# Fitting a nanobody to a charged edge of eL30

How do you grip a surface that mixes opposite charges with bare backbone and a few hydrophobic side chains? Its polar groups are comfortable in water, and burying them has a cost. That is the problem at this site on archaeal large ribosomal subunit protein eL30, where helices run out into loops. Every structure and binding verdict here is a prediction from a modelled interface, not a measurement.

Our target is: MKVDVERALRRALSTGKVYLGAKRTLKALRSGDVKLVVTAVNCPEEFLEEIKRYDIPVLTYNGTNMDLGATCGKPFGVSMLAIVEPGESEILNAV

Our starting nanobody is: QVQLVESGGALVQPGGSLRLSCAASGFTSSYYSMRWYRQAPGKEREWVAGINSKGRPLKYEDSVKGRFTISRDDARNTVYLQMNSLKPEDTAVYYCAKYDRRGRRSFNRYWGQGTQVTVSS

A model of the two together, with the target as the first chain:
């Protein structure tokens, strides 16, 4: 049972509630709304250390911040993002 | 079915202490974390403290570090928040939350109803 992570991310963006970027992700973590954090392979360690203190599942996307940004349809890099609501996406089932 | 009931909220003077309790029912698993959040009027809910399934505290919010202590009693399925040196800015509804891990990247999240803490002279 393998989830196509890129398709699942796009579906979550279109049908769910997703925050892009470290600042928005941390704000959502502090409020208790986050179900999954997705990080790029080159996500800065400072951000990784901060998010791990909230003990929310983390999925490492197999790509850089520029790859993750492109998958999200953005012309800029995305080092991490927060899934608040998956909508129709299978992203929460990703292995 | 998991239910969470917070208790212990009260009106106290600045410098006082309170102990909040969060009693959980309907679970048998020890693989979960418990967390406290608070929400002051007109503000967004904010993290206060958490404790993992092995009884180790997670991060404390900076403004409560050294004053608040989280602990758990697995025999009673209860988590506590000991609040010392209370300040007016600690006034809020305090919520507990239970995060039950289901596999590597999934969990069920449950919220309590909240208990009011008011710190005022």
């Amino acid at each position: 049972m393998k989830v196509d992570v890129e398709r699942a991310l796009r579906r979550a963006l279109s049908t769910g509630k997703v925050y892009l970027g470290a600042k928005r992700t941390l704000k959502a973590l502090r409020s208790g709304d986050v179900k999954l954090v997705v990080t790029a392979v080159n996500c800065p360690e400072e951000f990784l250390e901060e998010i791990k203190r909230y003990d929310i599942p983390v999925l490492t996307y197999n790509g850089t911040n520029m790859d993750l940004g492109a998958t999200c349809g953005k012309p800029f890099g995305v080092s991490m993002l927060a899934i608040v609501e998956p909508g129709e996406s299978e992203i929460l089932n990703a292995v | 079915q998991v239910q969470l009931v917070e208790s212990g909220g009260a009106l106290v003077q600045p410098g006082g202490s309170l102990r909040l309790s969060c009693a959980a029912s309907g679970f048998t698993s020890s693989y979960y974390s418990m967390r406290w959040y608070r929400q002051a009027p007109g503000k967004e809910r904010e993290w206060v403290a958490g404790i993992n399934s092995k009884g180790r505290p997670l991060k404390y919010e900076d403004s409560v570090k050294g004053r608040f202590t989280i602990s758990r009693d697995d025999a009673r399925n209860t988590v506590y928040l000991q609040m010392n040196s209370l300040k007016p800015e600690d006034t809020a509804v305090y919520y507990c939350a239970k995060y039950d891990r289901r596999g590597r990247r999934s969990f069920n999240r449950y919220w309590g109803q909240g208990t009011q803490v008011t710190v005022s002279s």

Numbering runs sequentially along each chain, without an antibody scheme. At the start, binder Trp47 rests against target Arg30 and Tyr54, binder Arg35 pairs with target Asp55, and the CDR3 loop reaches from target Gly32 to Val95. We build each mutant from the best design so far, the working design, and compare the two.

## Asn52Asp, Ser53Lys and Arg56Glu

We begin in CDR2, with three residues that have no stable contact with the target. The predicted call: much stronger binding.

Binder Asp52 forms a salt bridge with target Arg53, which binder Glu56 grazes, while binder Lys53 brushes target Asp55. The pose shifts: binder Arg35, Tyr37 and Pro57 gain hydrogen bonds, and some old contacts go, including binder Glu44's salt bridge to target Lys27. Better charge matching is the likely reason, though we cannot credit one substitution. This becomes the working design.

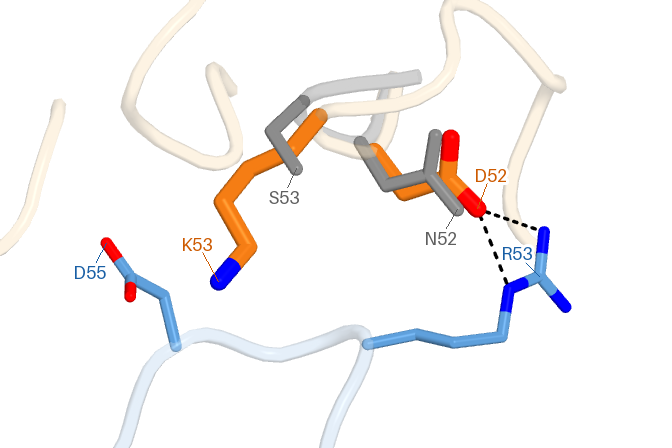
Asn52Asp and Ser53Lys near target Arg53 and Asp55, with the old binder laid onto the new pose, old side chains gray, new ones orange and target residues blue. Throughout, dashed lines are the polar contacts of just the one model drawn; some don't hold up in repeat predictions, and the text doesn't count them.

## Asp52Asn, Tyr99Phe and Arg101Lys

Binder Asp52 pairs with target Arg53; in CDR3, Tyr99 contacts target Gly32 and Ile56, and Arg101 lies along target residues 55 to 57. With these substitutions in place, the nanobody is expected to bind far worse. No reliable pose emerges, so we cannot read new contacts, but neutralizing Asp52 plausibly costs its salt bridge.

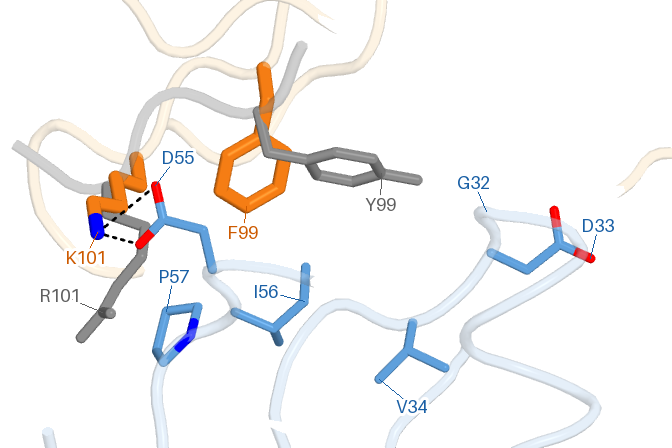
Tyr99Phe and Arg101Lys beside target Gly32, Asp55, Ile56 and Pro57.

## Tyr32Phe, Pro57Ile and Arg109Lys

Binder Tyr32 grazes target Asp55, binder Pro57's backbone bonds to target Arg53, and binder Arg109 engages target Gly32 and Asp33. This trio seems to diminish predicted affinity. The listed contacts survive except the salt bridge to target Asp33. Perhaps lysine's single amine is less versatile here than arginine's broad guanidinium group. We keep the working design.

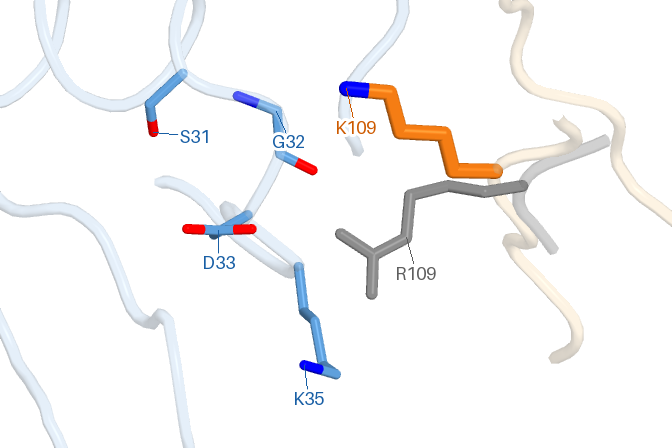
Arg109Lys beside target Ser31, Gly32, Asp33 and Lys35.

## Glu56Ser, Phe107Ile and Arg109Tyr

Binder Glu56 brushes target Arg53; in CDR3, Phe107 leans on target Val34 and Lys35, and Arg109 pairs with target Asp33. The computed effect on binding is strongly unfavorable. The pose is uncertain, though losing arginine's polar contacts may contribute.

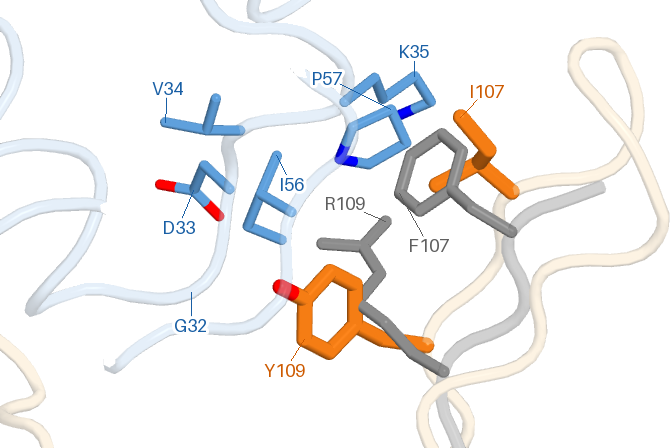
Arg109Tyr and Phe107Ile near target Asp33, Val34, Lys35 and Ile56.

## Arg35Leu, Arg105Asn and Phe107Trp

Binder Arg35 hydrogen-bonds to the backbone of target Leu29 and Tyr54, while binder Arg105 meets target Asn93 and binder Phe107 meets target Val34 and Lys35. The prediction: much weaker binding. We get no dependable pose, but leucine's side chain cannot donate hydrogen bonds, so a link between two target helices is probably gone.

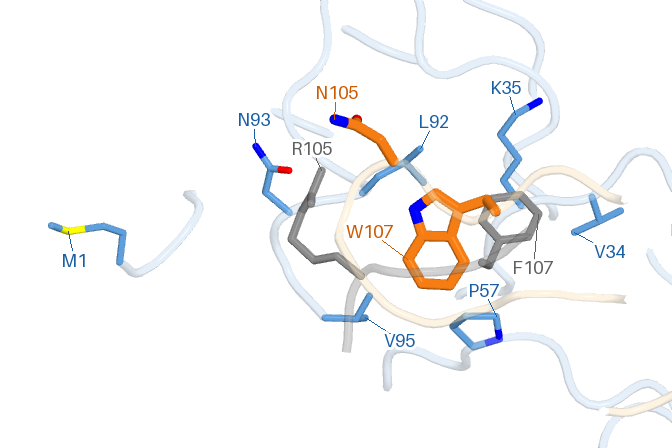
Phe107Trp and Arg105Asn near target Val34, Lys35 and Asn93.

## Asp52Asn, Arg101Lys and Arg104Gly

These binder residues touch target Arg53, the loop around target Ile56, and target Val95, respectively. With all three replaced, the nanobody binds far worse in the model. Its placement is unresolved. Asp52Asn and Arg101Lys again travel together, so either could be responsible, as could the glycine.

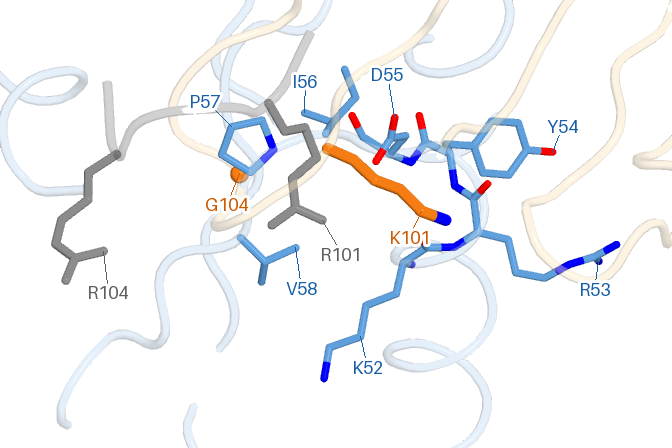
Arg101Lys and Arg104Gly, overlaid on the earlier pose, near target residues 52 to 58.

## Ser33Gly, Arg35Leu and Asp52Glu

Binder Ser33 skims target residues 53 to 55, binder Arg35 holds target backbone, and binder Asp52 pairs with target Arg53. These changes seem to cut predicted affinity sharply. No convincing complex forms. Leucine again removes hydrogen-bond donors, and glutamate may carry the same charge too far out.

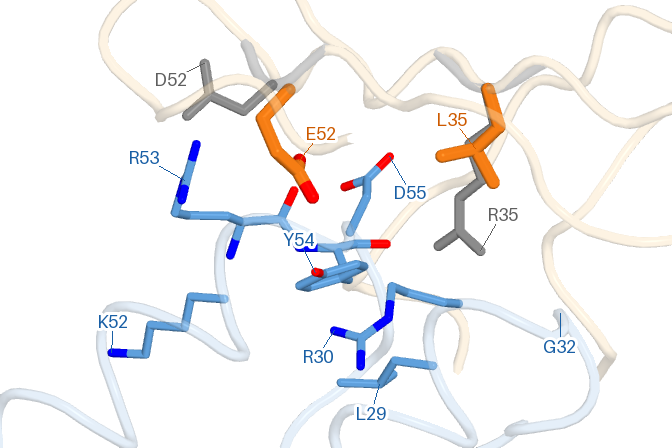
Arg35Leu and Asp52Glu, overlaid on the earlier pose, near target Leu29, Arg53 and Tyr54.

## Tyr32Arg, Asp52Glu and Lys59Leu

Binder Tyr32 lightly touches target Asp55; in CDR2, Asp52 meets target Arg53 and Lys59 rests on target Arg30. The modelled effect on binding is heavily unfavorable. Without a trustworthy pose, we can only suspect the longer acid, which this mutant shares with the previous one.

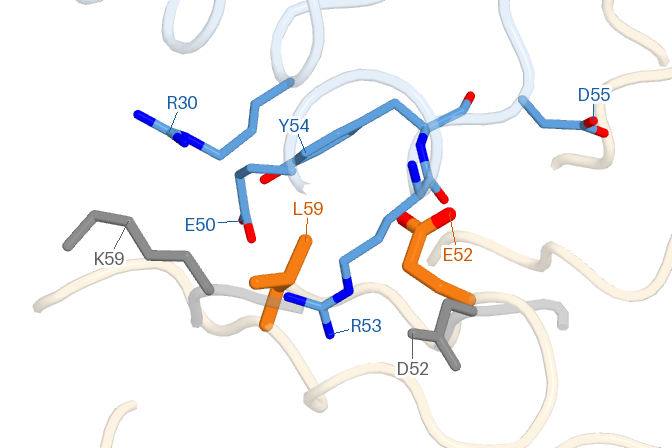
Asp52Glu and Lys59Leu, overlaid on the earlier pose, near target Arg30 and Arg53.

## Tyr99Gly, Arg104Gly and Arg109Thr

In CDR3, Tyr99 covers target Gly32 and Ile56, Arg104 touches target Val95, and Arg109 engages target Gly32 and Asp33. The predicted call: greatly reduced binding. The new contacts are unknown, but two glycines probably remove packing and loosen the loop.

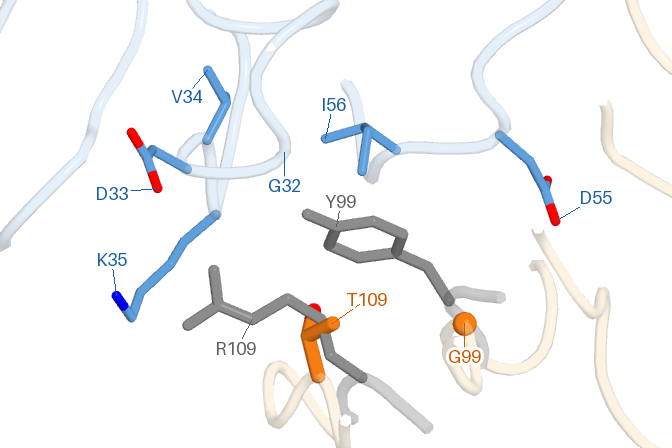
Tyr99Gly and Arg109Thr beside target Gly32, Asp33 and Ile56.

## Pro57Trp, Arg101Phe and Arg105Tyr

Binder Pro57 bonds to target Arg53, binder Arg101 lines target residues 55 to 57, and binder Arg105 bonds to target Asn93. With three aromatics in place, we expect far worse binding. The model settles on no clear pose; the rigid rings may be hard to accommodate.

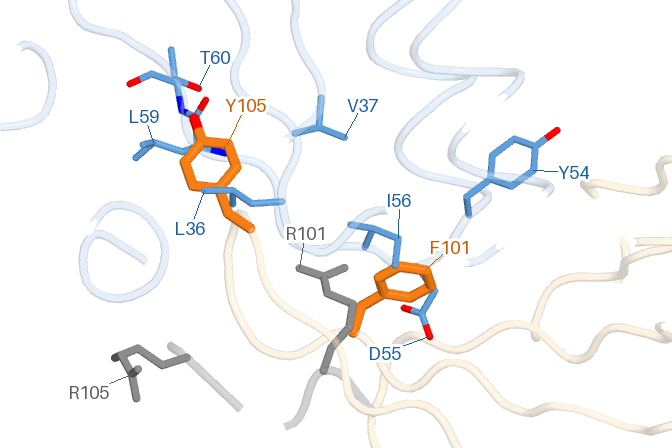
Arg101Phe and Arg105Tyr, overlaid on the earlier pose, near target Leu36, Asp55, Ile56 and Leu59.

## Ser33Asp, Arg105Tyr and Arg109Thr

Binder Ser33 skirts target residues 53 to 55, while binder Arg105 and Arg109 hydrogen-bond to target Asn93 and Gly32, respectively. This set seems to lower computed affinity steeply. The pose is in doubt, but the new aspartate might repel target Asp55, and threonine lacks arginine's reach.

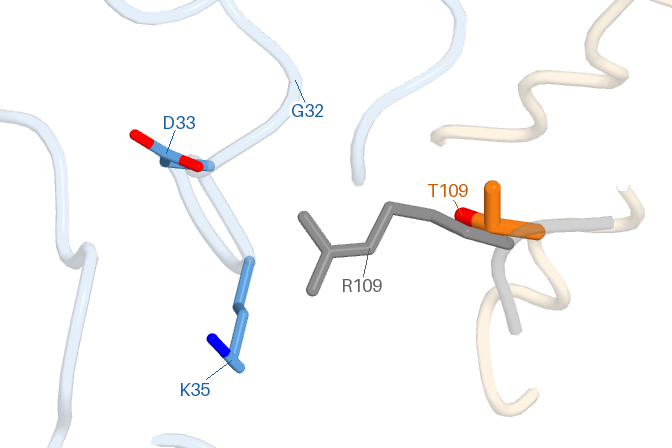
Arg109Thr, overlaid on the earlier pose, near target Gly32, Asp33 and Lys35.

## Glu56His, Leu58Thr and Arg109Asp

Binder Glu56 grazes target Arg53, binder Leu58 sits against target Arg53 and Tyr54, and binder Arg109 pairs with target Asp33. The predicted effect on binding is very unfavorable. We have no firm geometry, though the charge reversal could leave two aspartates facing each other.

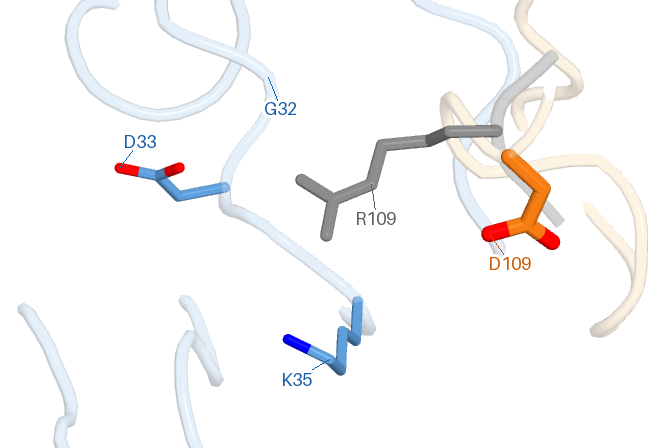
Arg109Asp, overlaid on the earlier pose, near target Gly32, Asp33 and Lys35.

## Arg101Pro, Arg104Asn and Phe107Tyr

In CDR3, Arg101 contacts target residues 55 to 57, Arg104 target Val95, and Phe107 target Val34 and Lys35. The prediction: a large loss of binding. No credible pose is available to explain it, although proline may restrict the loop's shape.

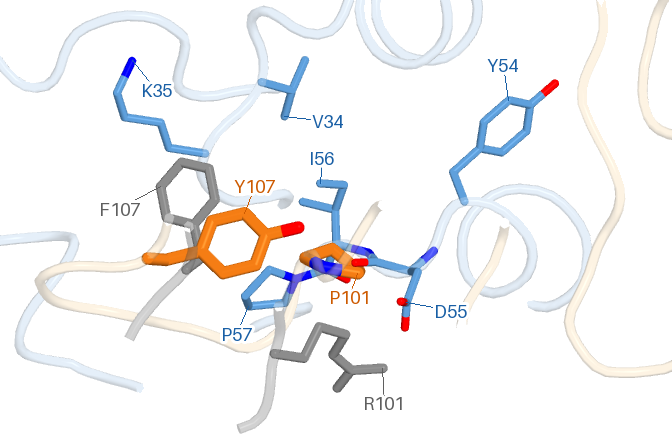
Phe107Tyr and Arg101Pro, overlaid on the earlier pose, near target Val34, Lys35 and Pro57.

## Glu56Ile, Pro57Gly and Tyr99Met

Binder Glu56 and Pro57 both meet target Arg53, and binder Tyr99 lies on target Gly32 and Ile56. With these substitutions, the nanobody is predicted to bind much more weakly. Its position is unclear; a floppier, less acidic CDR2 or the missing ring could each matter.

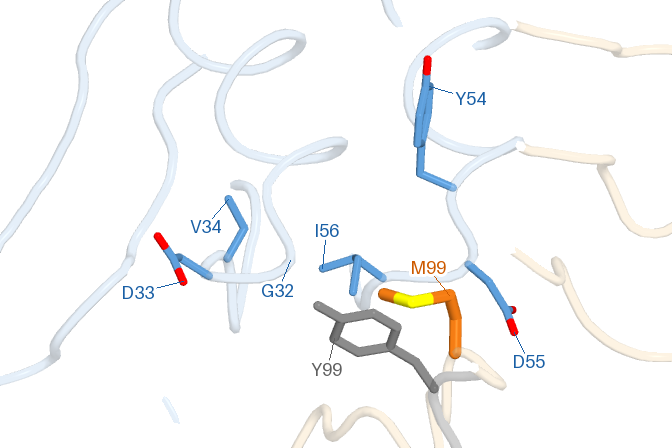
Tyr99Met, overlaid on the earlier pose, near target Gly32 and Ile56.

## Tyr99Phe, Arg105Gly and Phe107Leu

Binder Tyr99 hydrogen-bonds to target Gly32's backbone, binder Arg105 bonds to target Asn93, and binder Phe107 leans on target Val34 and Lys35. This combination seems to enhance predicted affinity.

Binder Phe99 loses the hydrogen bond but still covers target Gly32 and Ile56. Binder Leu107 joins it on that isoleucine, while binder Gly105 only brushes target Leu92 and Val95. Elsewhere, binder Ser33 and Glu56 gain hydrogen bonds to target Arg53, and binder Arg109 gives up its salt bridge, so that pairing appears dispensable. Hydrophobic packing around target Ile56 may seat the nanobody better, but the credit belongs to the set. All three enter the working design.

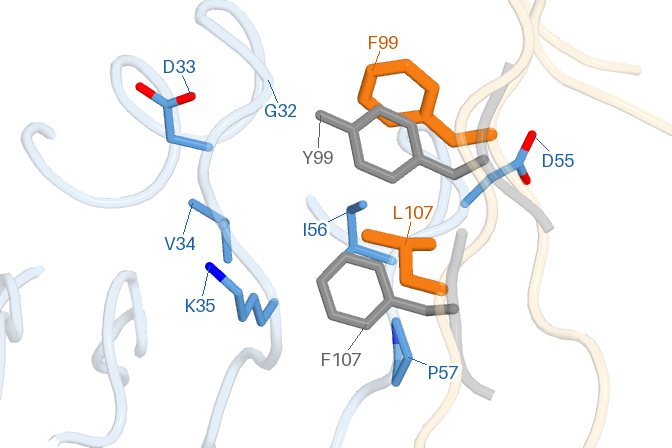
Tyr99Phe and Phe107Leu beside target Gly32, Val34, Lys35 and Ile56.

## Tyr32Asn, Arg35Lys and Pro57Met

Binder Tyr32 skims target Asp55, binder Arg35 bridges target Leu29 and Tyr54, and binder Pro57 bonds to target Arg53. The computed effect on binding is strongly unfavorable. No reliable pose results. Lysine keeps the charge but may be unable to span two backbone carbonyls as arginine does.

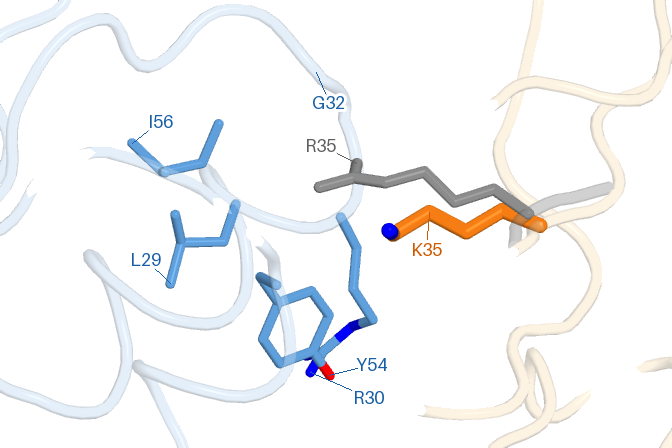
Arg35Lys, overlaid on the earlier pose, near target Leu29 and Tyr54.

## Pro57Leu, Gly105Ser and Arg109Thr

Binder Pro57 meets target Arg53, binder Gly105 grazes target Leu92 and Val95, and binder Arg109 now bonds to the backbone of target Gly32 and Val34. The predicted call: far weaker binding. The complex is poorly defined, but threonine is probably too short to make both bonds.

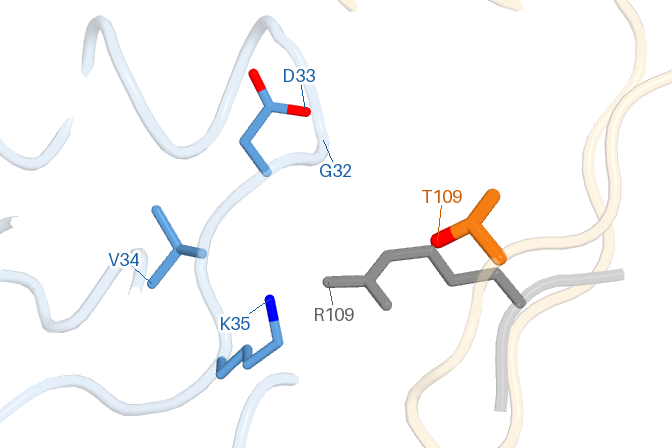
Arg109Thr beside target Gly32, Asp33, Val34 and Lys35.

## Arg35Val, Leu58Gly and Arg109Glu

Both binder arginines hold target backbone, with Arg109 close to the like-charged target Lys35; binder Leu58 covers target Arg53 and Tyr54. With all three replaced, the nanobody is expected to bind far worse. We cannot place it with confidence. Lost hydrogen bonds and packing presumably outweigh any relief of repulsion.

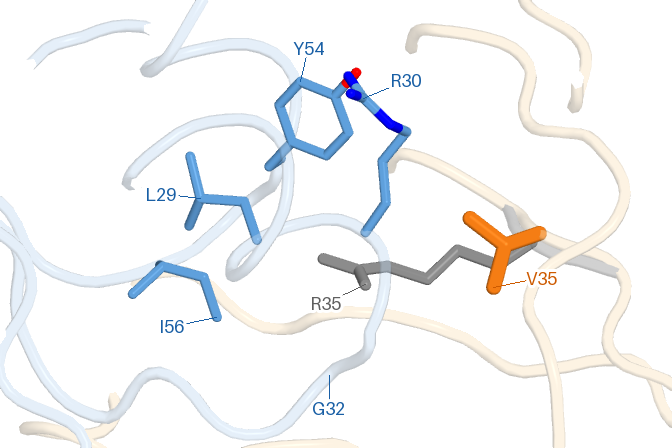
Arg35Val, overlaid on the earlier pose, near target Leu29, Arg30 and Tyr54.

## What this target asks of a binder

Our best design carries Asn52Asp, Ser53Lys, Arg56Glu, Tyr99Phe, Arg105Gly and Phe107Leu. It is predicted to bind far better than the start, with moderate confidence in the modelled interface.

Its sequence is: QVQLVESGGALVQPGGSLRLSCAASGFTSSYYSMRWYRQAPGKEREWVAGIDKKGEPLKYEDSVKGRFTISRDDARNTVYLQMNSLKPEDTAVYYCAKFDRRGRGSLNRYWGQGTQVTVSS

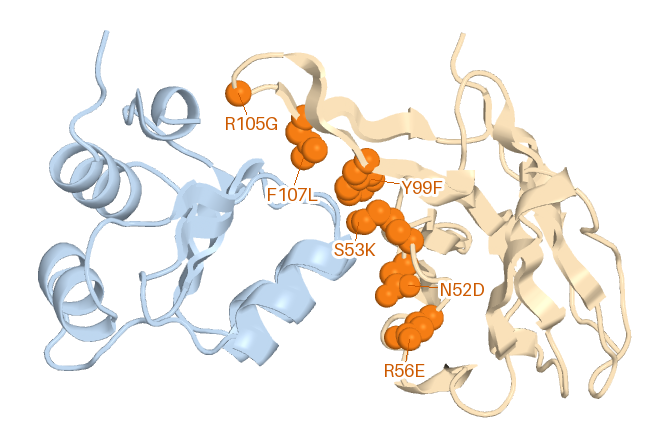
The whole final complex, with the target pale blue, the binder pale orange and side chains that differ from the start as orange spheres.

So what do the predictions favor? Substitutions always come in threes here, so each positional lesson is an inference. First, they favor complementary charges in CDR2: a short acid at 52 for target Arg53, and lysine at 53, which in the final model pairs with target Asp55. Binder Ser33 and the backbones of binder Glu56 and Pro57 add hydrogen bonds to that same target arginine.

Second, they favor arginine where the target offers backbone: binder Arg35 for target Leu29 and Tyr54, and binder Arg109 for target Gly32 and Val34. Third, they favor hydrophobic cover, with binder Phe99 and Leu107 on target Ile56, and binder Trp47 and Leu58 on target Tyr54.

What should we avoid? Every mutant that replaces binder Arg35, Asp52, Pro57, Arg101 or Arg109 fares worse in the predictions, even when the charge is preserved. At this site, a side chain's length and hydrogen-bonding geometry appear to matter alongside its charge.